How do you hold on to a patch of protein where aromatic rings, small hydroxyl groups and opposite charges lie side by side? The rings invite a nonpolar cover, but each polar group taken out of water needs a new partner. That was the problem posed by a site of helices and loops on a bacterial HTH arsR-type domain-containing protein.

The target sequence was: MENIEIFKALSNEYRLQILLWLKDPTAYFVHETNVDMLEVGVCVGEIQRLLGLTQSTTSHYLTILQKADLLIATRIGKWTYYRRNEDTLNRLRDFIDTKL

The starting design, a 94-residue minibinder, was: PPLSDEELEALMRMKARIFVKGEFLVLMEQGESDREKVRKTIFSQAEELVKEKRPYIPDPELYRKASDLFLKFVRENFDEWFDEFMREWEEEMR

Co-folded model of the target and the binder:
């Protein structure tokens, strides 16, 4: 994944906020299921509740972040859960530290 | 103590602004910049959003009051916010 695609994905305040919330999901989201928010992720409905946008826009933003390899999606039954891709974020941190 | 009317209005105006900006940005990214088409879409989306039942407000009367304020602020501020967000969008595209 080229870093330019990561920067494009993060160049929206709403998508950036999603990533910030998912850094510490227990601080922002309510456990509605037994699904572990750190190991599996947070469902779209909980992200939508905080974001305050339509479900279609929320899902669209999550797809953009996933395609940039910033989020990992896990489907369990009908529901999709999202968590941060820490490998991608570590590589981005290293890029910033060494090239910018 | 519970939120005053002024505090509720400020909160719902803030939520309306967050909503209008977010949906405006999606429409811009999709190539729709016509003010009247954007207005129609955002107003329709606002009405659907309040129908989706926001469970964080369990009191039905409070929910109705908050929803009415949200829709009021979306409608009243759309033109001012559209102008502001369009200016920001055009600057970023430079």
């Amino acid at each position: 994944m080229e870093n330019i695609e990561i920067f494009k994905a993060l160049s929206n305040e709403y998508r950036l906020q999603i990533l910030l919330w998912l850094k510490d999901p227990t601080a922002y989201f309510v456990h509605e299921t037994n699904v572990d928010m750190l190991e599996v992720g947070v469902c779209v409905g909980e992200i939508q509740r905080l974001l305050g946008l339509t479900q279609s826009t929320t899902s669209h933003y999550l797809t953009i972040l996933q395609k940039a390899d910033l989020l990992i999606a896990t489907r369990i039954g009908k529901w999709t859960y999202y968590r941060r891709n820490e490998d991608t974020l570590n590589r981005l941190r290293d890029f910033i530290d060494t090239k910018l | 103590p519970p939120l005053s009317d002024e505090e509720l209005e400020a909160l719902m105006r803030m939520k309306a602004r967050i909503f209008v900006k977010g949906e405006f940005l999606v429409l811009m990214e999709q190539g729709e910049s016509d003010r009247e088409k954007v207005r129609k879409t955002i107003f329709s989306q606002a009405e659907e959003l309040v129908k989706e039942k926001r469970p964080y407000i369990p009191d039905p009367e409070l929910y109705r009051k908050a929803s009415d304020l949200f829709l009021k602020f979306v409608r009243e501020n759309f033109d001012e916010w559209f102008d502001e967000f369009m200016r920001e969008w055009e600057e970023e595209m430079r």

Every structure here, and every verdict on whether binding rose, fell or held, was computed rather than measured. Each trial altered the best design so far, which I will call the incumbent.

The first trial made two changes in the binder's first helix, I18M and E29V. Ile18 had rested against the target's Tyr14 and made a backbone hydrogen bond to it, while Glu29 had formed a salt bridge with the target's Arg15. Predicted binding weakened sharply relative to the incumbent. The variant had no reliable pose to inspect. Losing the charge pair may have mattered, but the two changes could not be separated.

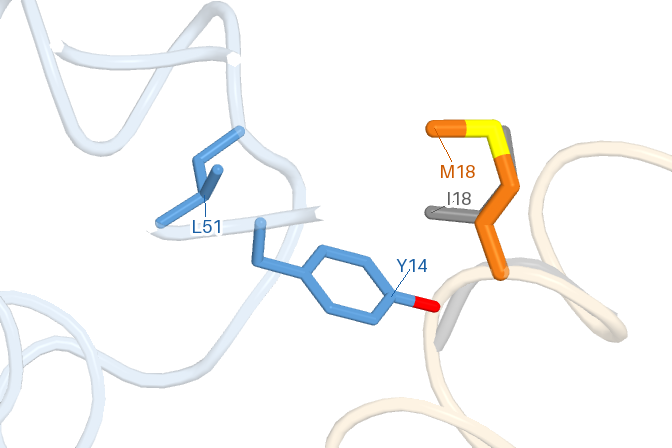
I18M is laid onto the earlier pose, with the old side chain gray, the new one orange, and the target's Tyr14 and Leu51 blue. Dashes in these pictures mark polar contacts in a single prediction; the text follows the consensus of the predictions, so the two can differ.

Next came L49K, in the second helix, where the leucine had only grazed the target's Gln48 and its loop of Gly52, Leu53 and Thr54. This variant was predicted to underperform the incumbent badly, and it could not be placed with confidence. Perhaps a positive charge was costly to shelter beside that loop.

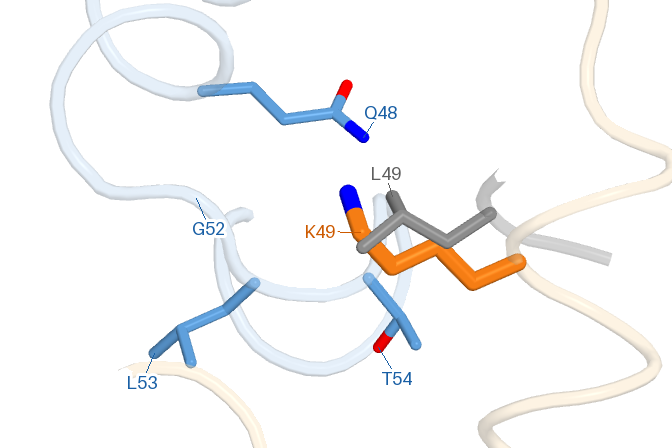
L49K is shown with the target's Gln48, Gly52, Leu53 and Thr54.

E23L replaced a first-helix glutamate that had lain against the target's Thr54 and Thr57 and hydrogen-bonded to both. The modelled complex was likely far looser than the incumbent's, and its geometry was uncertain. Leucine's side chain cannot accept hydrogen bonds, so it presumably left those threonines short of a partner.

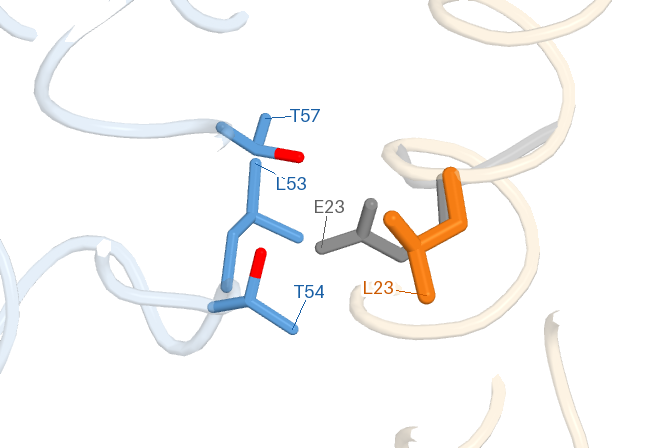
E23L is overlaid on the earlier pose beside the target's Leu53, Thr54 and Thr57.

The fourth trial paired I18Y, at the contact with the target's Tyr14, with R54Q, at a second-helix arginine that had no lasting contact. Here predicted binding held about steady, and the incumbent stayed. The new tyrosine kept the Tyr14 interactions, touched the target's Leu51 and hydrogen-bonded to its backbone. Apparently a ring could fit, though the added contacts brought no clear net benefit.

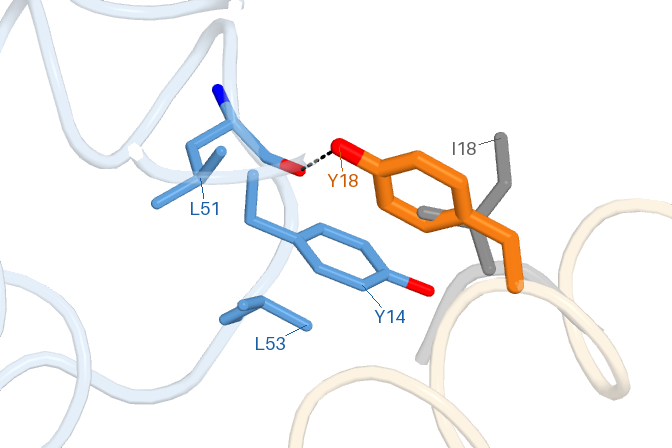
I18Y appears with the target's Tyr14, Leu51 and Leu53.

V26L lengthened a first-helix side chain that had nestled against the target's Thr57 and Tyr61. Computed binding improved, and this variant became the incumbent. Leu26 kept both contacts, reached the target's His60 and made a backbone hydrogen bond to Tyr61. The binder's Gly22 and Glu29 also gained hydrogen bonds, to the target's Tyr61 and Asn12 respectively, although its Glu23 no longer leaned on Thr54. The extra carbon probably filled the space better.

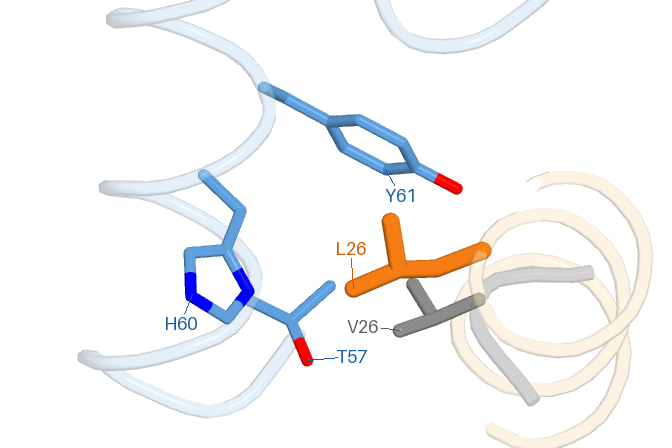
V26L is shown among the target's Thr57, His60 and Tyr61.

With Leu26 in place, I18W and K21D were tried together. Both original first-helix residues had touched the target's Tyr14, and Lys21 had also formed a salt bridge with its Glu13. The variant was predicted to fall far short of the incumbent, and no trustworthy pose emerged. Aspartate could have turned attraction to Glu13 into repulsion, though the bulky tryptophan might have contributed.

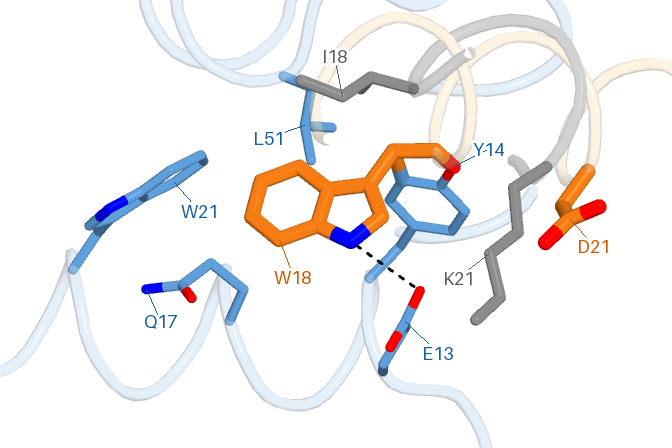
I18W and K21D appear with the target's Glu13, Tyr14, Gln17, Trp21 and Leu51.

K21M replaced that same lysine, alongside Y56E at a second-helix position with no regular target contact. The computed complex was likely much looser than the incumbent's, with no dependable arrangement. Methionine offers a long chain but no charge, so a lost salt bridge would fit both trials at position 21. Neither tested it alone, however.

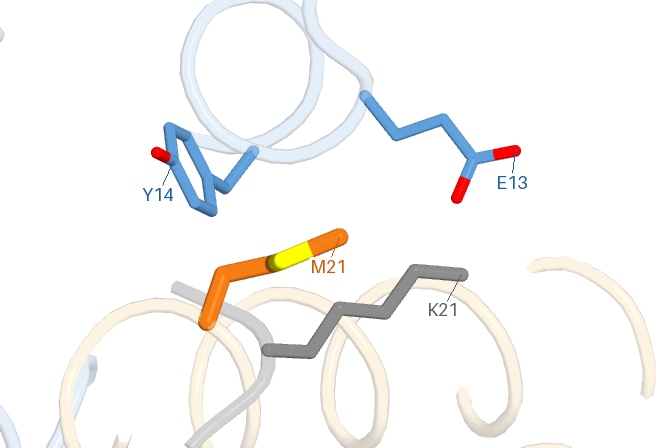
K21M is shown beside the target's Glu13 and Tyr14.

The eighth trial combined F19L in the first helix with L49Y in the second. Phe19 had rested on the target's Leu53, and Leu49 by now lay against its Thr54. Here the changes raised predicted binding, and both were carried forward. Leu19 only brushed the target's loop, while Tyr49 covered Gly52 and Leu53. The binder's Ile18 also reached Gly52, and its Gln45 gained hydrogen bonds to the target's Thr54 and Thr57 as Glu23 lost those to Thr54. One ring may have taken over from another, but the credit belonged to the pair.

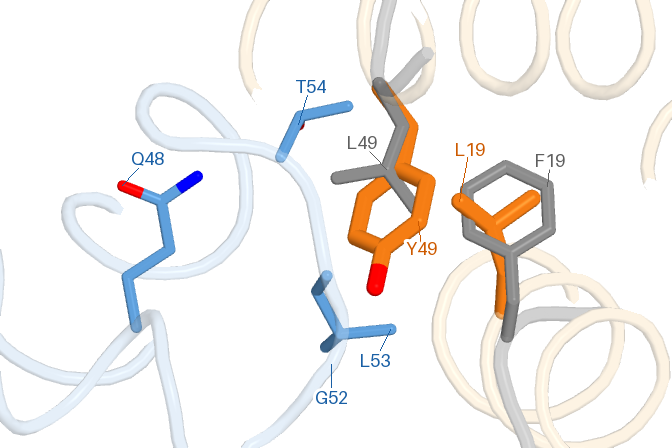
L49Y and F19L appear with the target's Gln48, Gly52, Leu53 and Thr54.

Then came I18F and L19M. Ile18 had been touching the target's Tyr14 and Gly52, with Leu19 skimming Gly52 and Leu53. Predicted binding weakened greatly against the new incumbent. Met19 settled on Leu53, but Phe18 kept only the Tyr14 interactions. The binder's Gln45 also lost its bond to the target's Thr57, and its Glu48 came off Thr54. The larger pair may have nudged the second helix out of position.

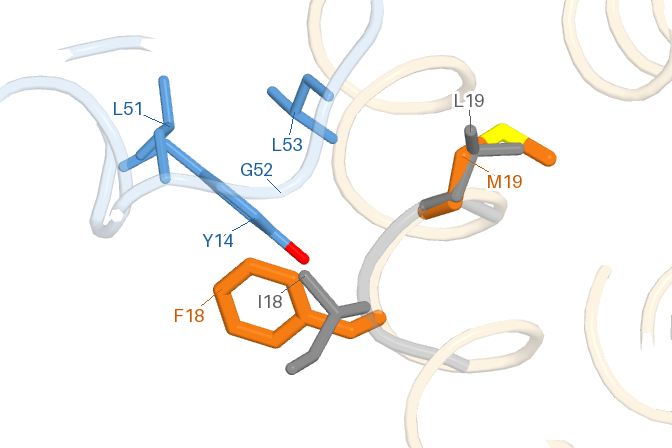
I18F and L19M are shown with the target's Tyr14, Leu51, Gly52 and Leu53.

The tenth trial joined E29Y with Y49F. Glu29 had engaged the target's Asn12 and Arg15, and Tyr49 its Gly52 and Leu53. The variant was computed to trail the incumbent by a wide margin. Phe49 preserved the loop contacts, whereas Tyr29 traded both polar interactions for contact with the target's Ile64. That cast suspicion on losing Glu29, as in the first trial, without clearing the missing hydroxyl at position 49.

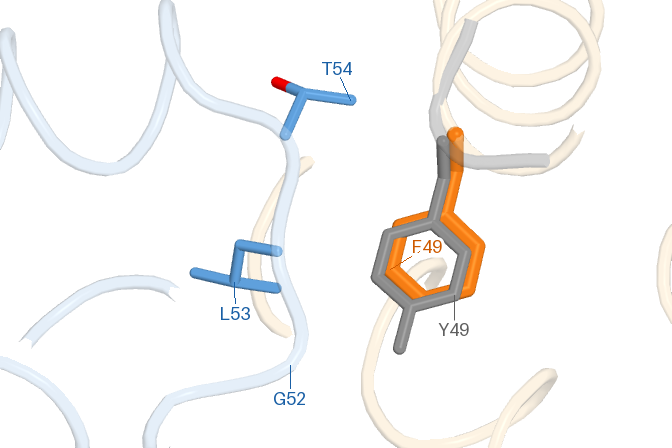
Y49F appears beside the target's Gly52, Leu53 and Thr54.

Q45Y replaced the second-helix glutamine that had hydrogen-bonded to the target's Thr54 and Thr57. The predicted complex was far looser than the incumbent's and had no well-defined pose. A rigid ring probably could not reproduce the bonds of a slim, flexible amide.

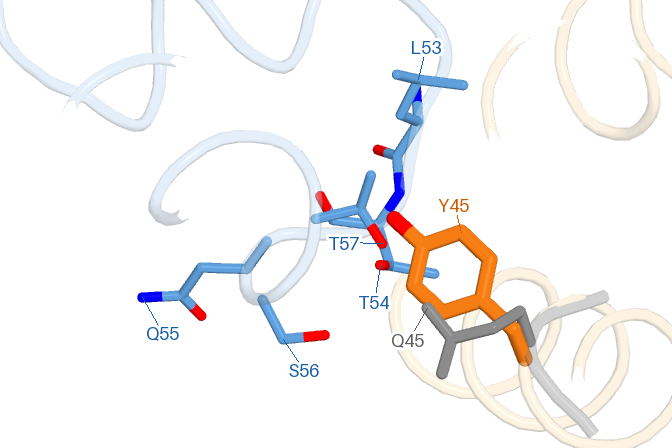
Q45Y is laid onto the earlier pose near the target's Leu53, Thr54, Gln55, Ser56 and Thr57.

G22M added a side chain in the first helix, where glycine had made backbone hydrogen bonds to the target's Tyr14 and Tyr61. Here the change lowered predicted binding steeply, leaving the binder's placement uncertain. Glycine lets a helix approach very closely, and there was probably no room for methionine.

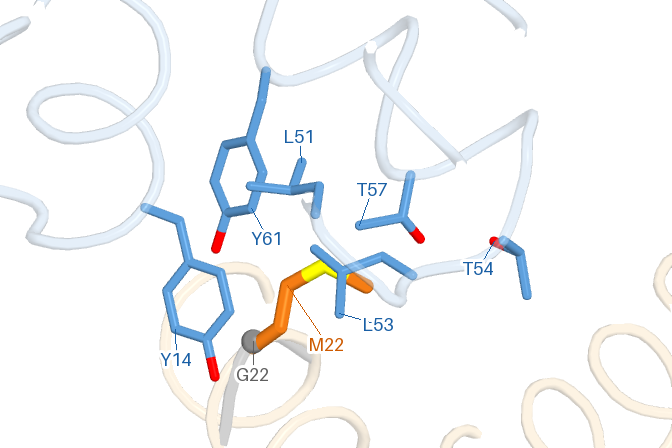
G22M is overlaid on the earlier pose among the target's Tyr14, Leu51, Leu53, Thr54, Thr57 and Tyr61.

K53Q removed a charge from the binder's second helix, at a residue with no persistent target contact. Predicted binding improved, and the change was kept. Gln53 made no persistent contact either, so the contacts did not explain this result.

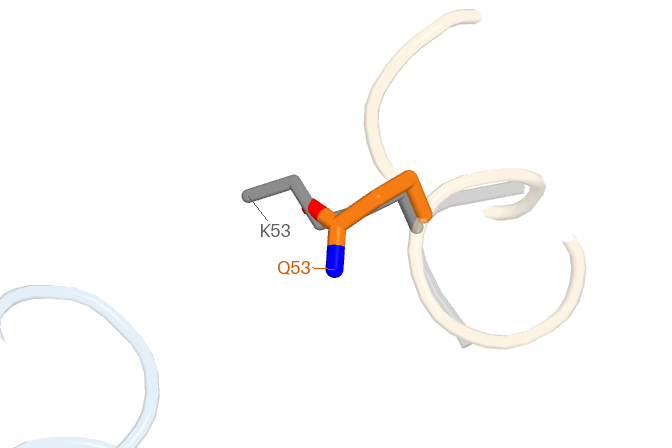
K53Q is shown with no target residue near enough to draw.

On that background came L25F and E48K. Leu25, in the first helix, had pressed against the target's Tyr14, and Glu48, in the second, against its Thr54. The variant was predicted to underperform the incumbent severely. Both new residues made only glancing contact. The binder's Ile18 and Lys21 lost their packing against Tyr14, Lys21 also lost it against the target's Glu13, and the binder's Glu88 came near that like charge. The interface seemed to have shifted, and either change could have been responsible.

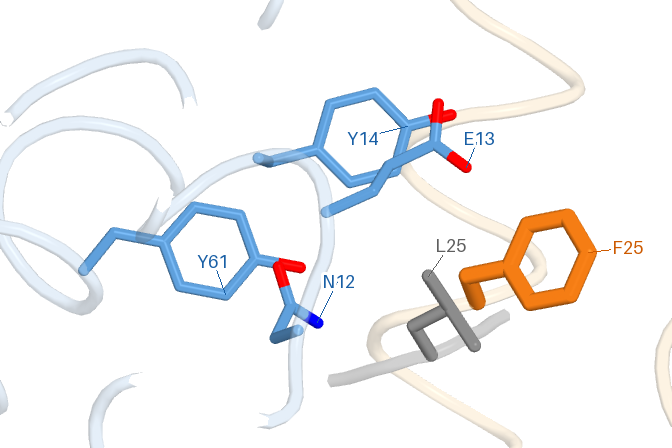
L25F appears with the target's Asn12, Glu13, Tyr14 and Tyr61.

E52Y replaced a second-helix glutamate that had touched the target's Thr54 and hydrogen-bonded to its Gln48 and the backbone of Gln55. The modelled complex was likely looser than the incumbent's. Tyr52 found no stable partner, and the binder's Gln45 lost its bond to the target's Thr57. The carboxylate had probably helped anchor this helix.

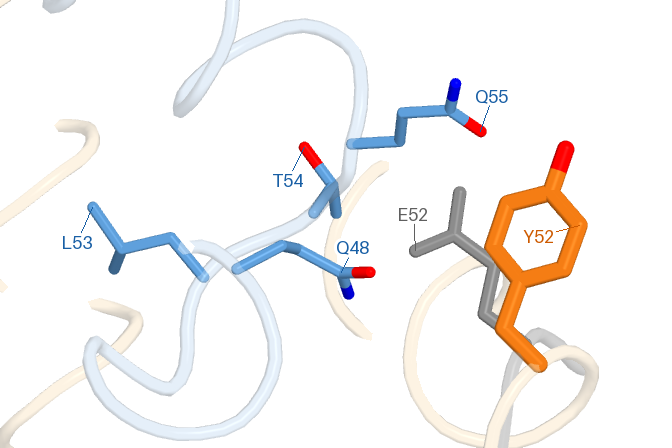
E52Y is shown with the target's Gln48, Leu53, Thr54 and Gln55.

Q30L exchanged a first-helix glutamine that had hydrogen-bonded to the target's His60. Here predicted binding stayed roughly level, and the incumbent remained. Leu30 lay against the histidine, so nonpolar contact may have offset the lost bond.

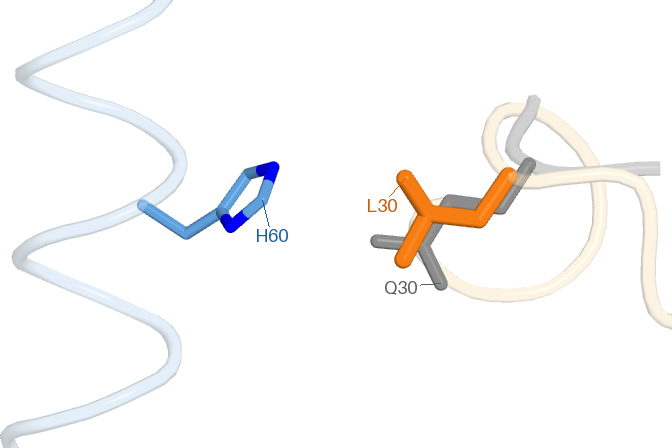
Q30L appears beside the target's His60.

The best design overall therefore carried F19L, V26L, L49Y and K53Q. It had a confidently modelled interface and was predicted to bind far better than the start.

Its sequence was: PPLSDEELEALMRMKARILVKGEFLLLMEQGESDREKVRKTIFSQAEEYVKEQRPYIPDPELYRKASDLFLKFVRENFDEWFDEFMREWEEEMR

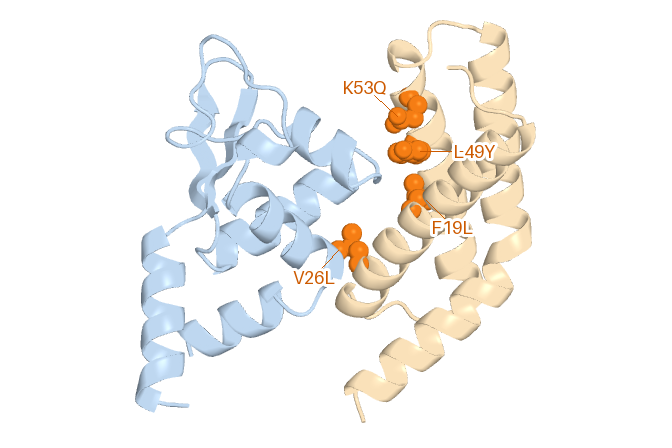
The final complex shows the target in pale blue and the binder in pale orange, with side chains that differ from the start as orange spheres.

So what did this target want from a binder? Along the first helix, the predictions favored a close fit around the target's Tyr14 and Tyr61: glycine at binder position 22, aliphatic side chains at 18 and 25, and leucine over valine at 26. They favored complementary charges on either side, with the binder's Lys21 facing the target's Glu13 and its Glu29 facing Arg15, although positions 18, 21, 25 and 29 were only changed alongside others.

Around the target's loop and threonines, the predictions favored hydrogen-bonding side chains, namely the binder's Glu23, Gln45 and Glu52, with Glu48 alongside and Tyr49 paired with Leu19. Binder position 30 accepted glutamine or leucine, and glutamine was preferred to lysine at 53 for no visible reason. They argued against bulk at 22, lysine at 49, giving up either salt bridge, and putting leucine at 23 or tyrosine at 45 or 52, where the target's polar groups seemed to need their partners.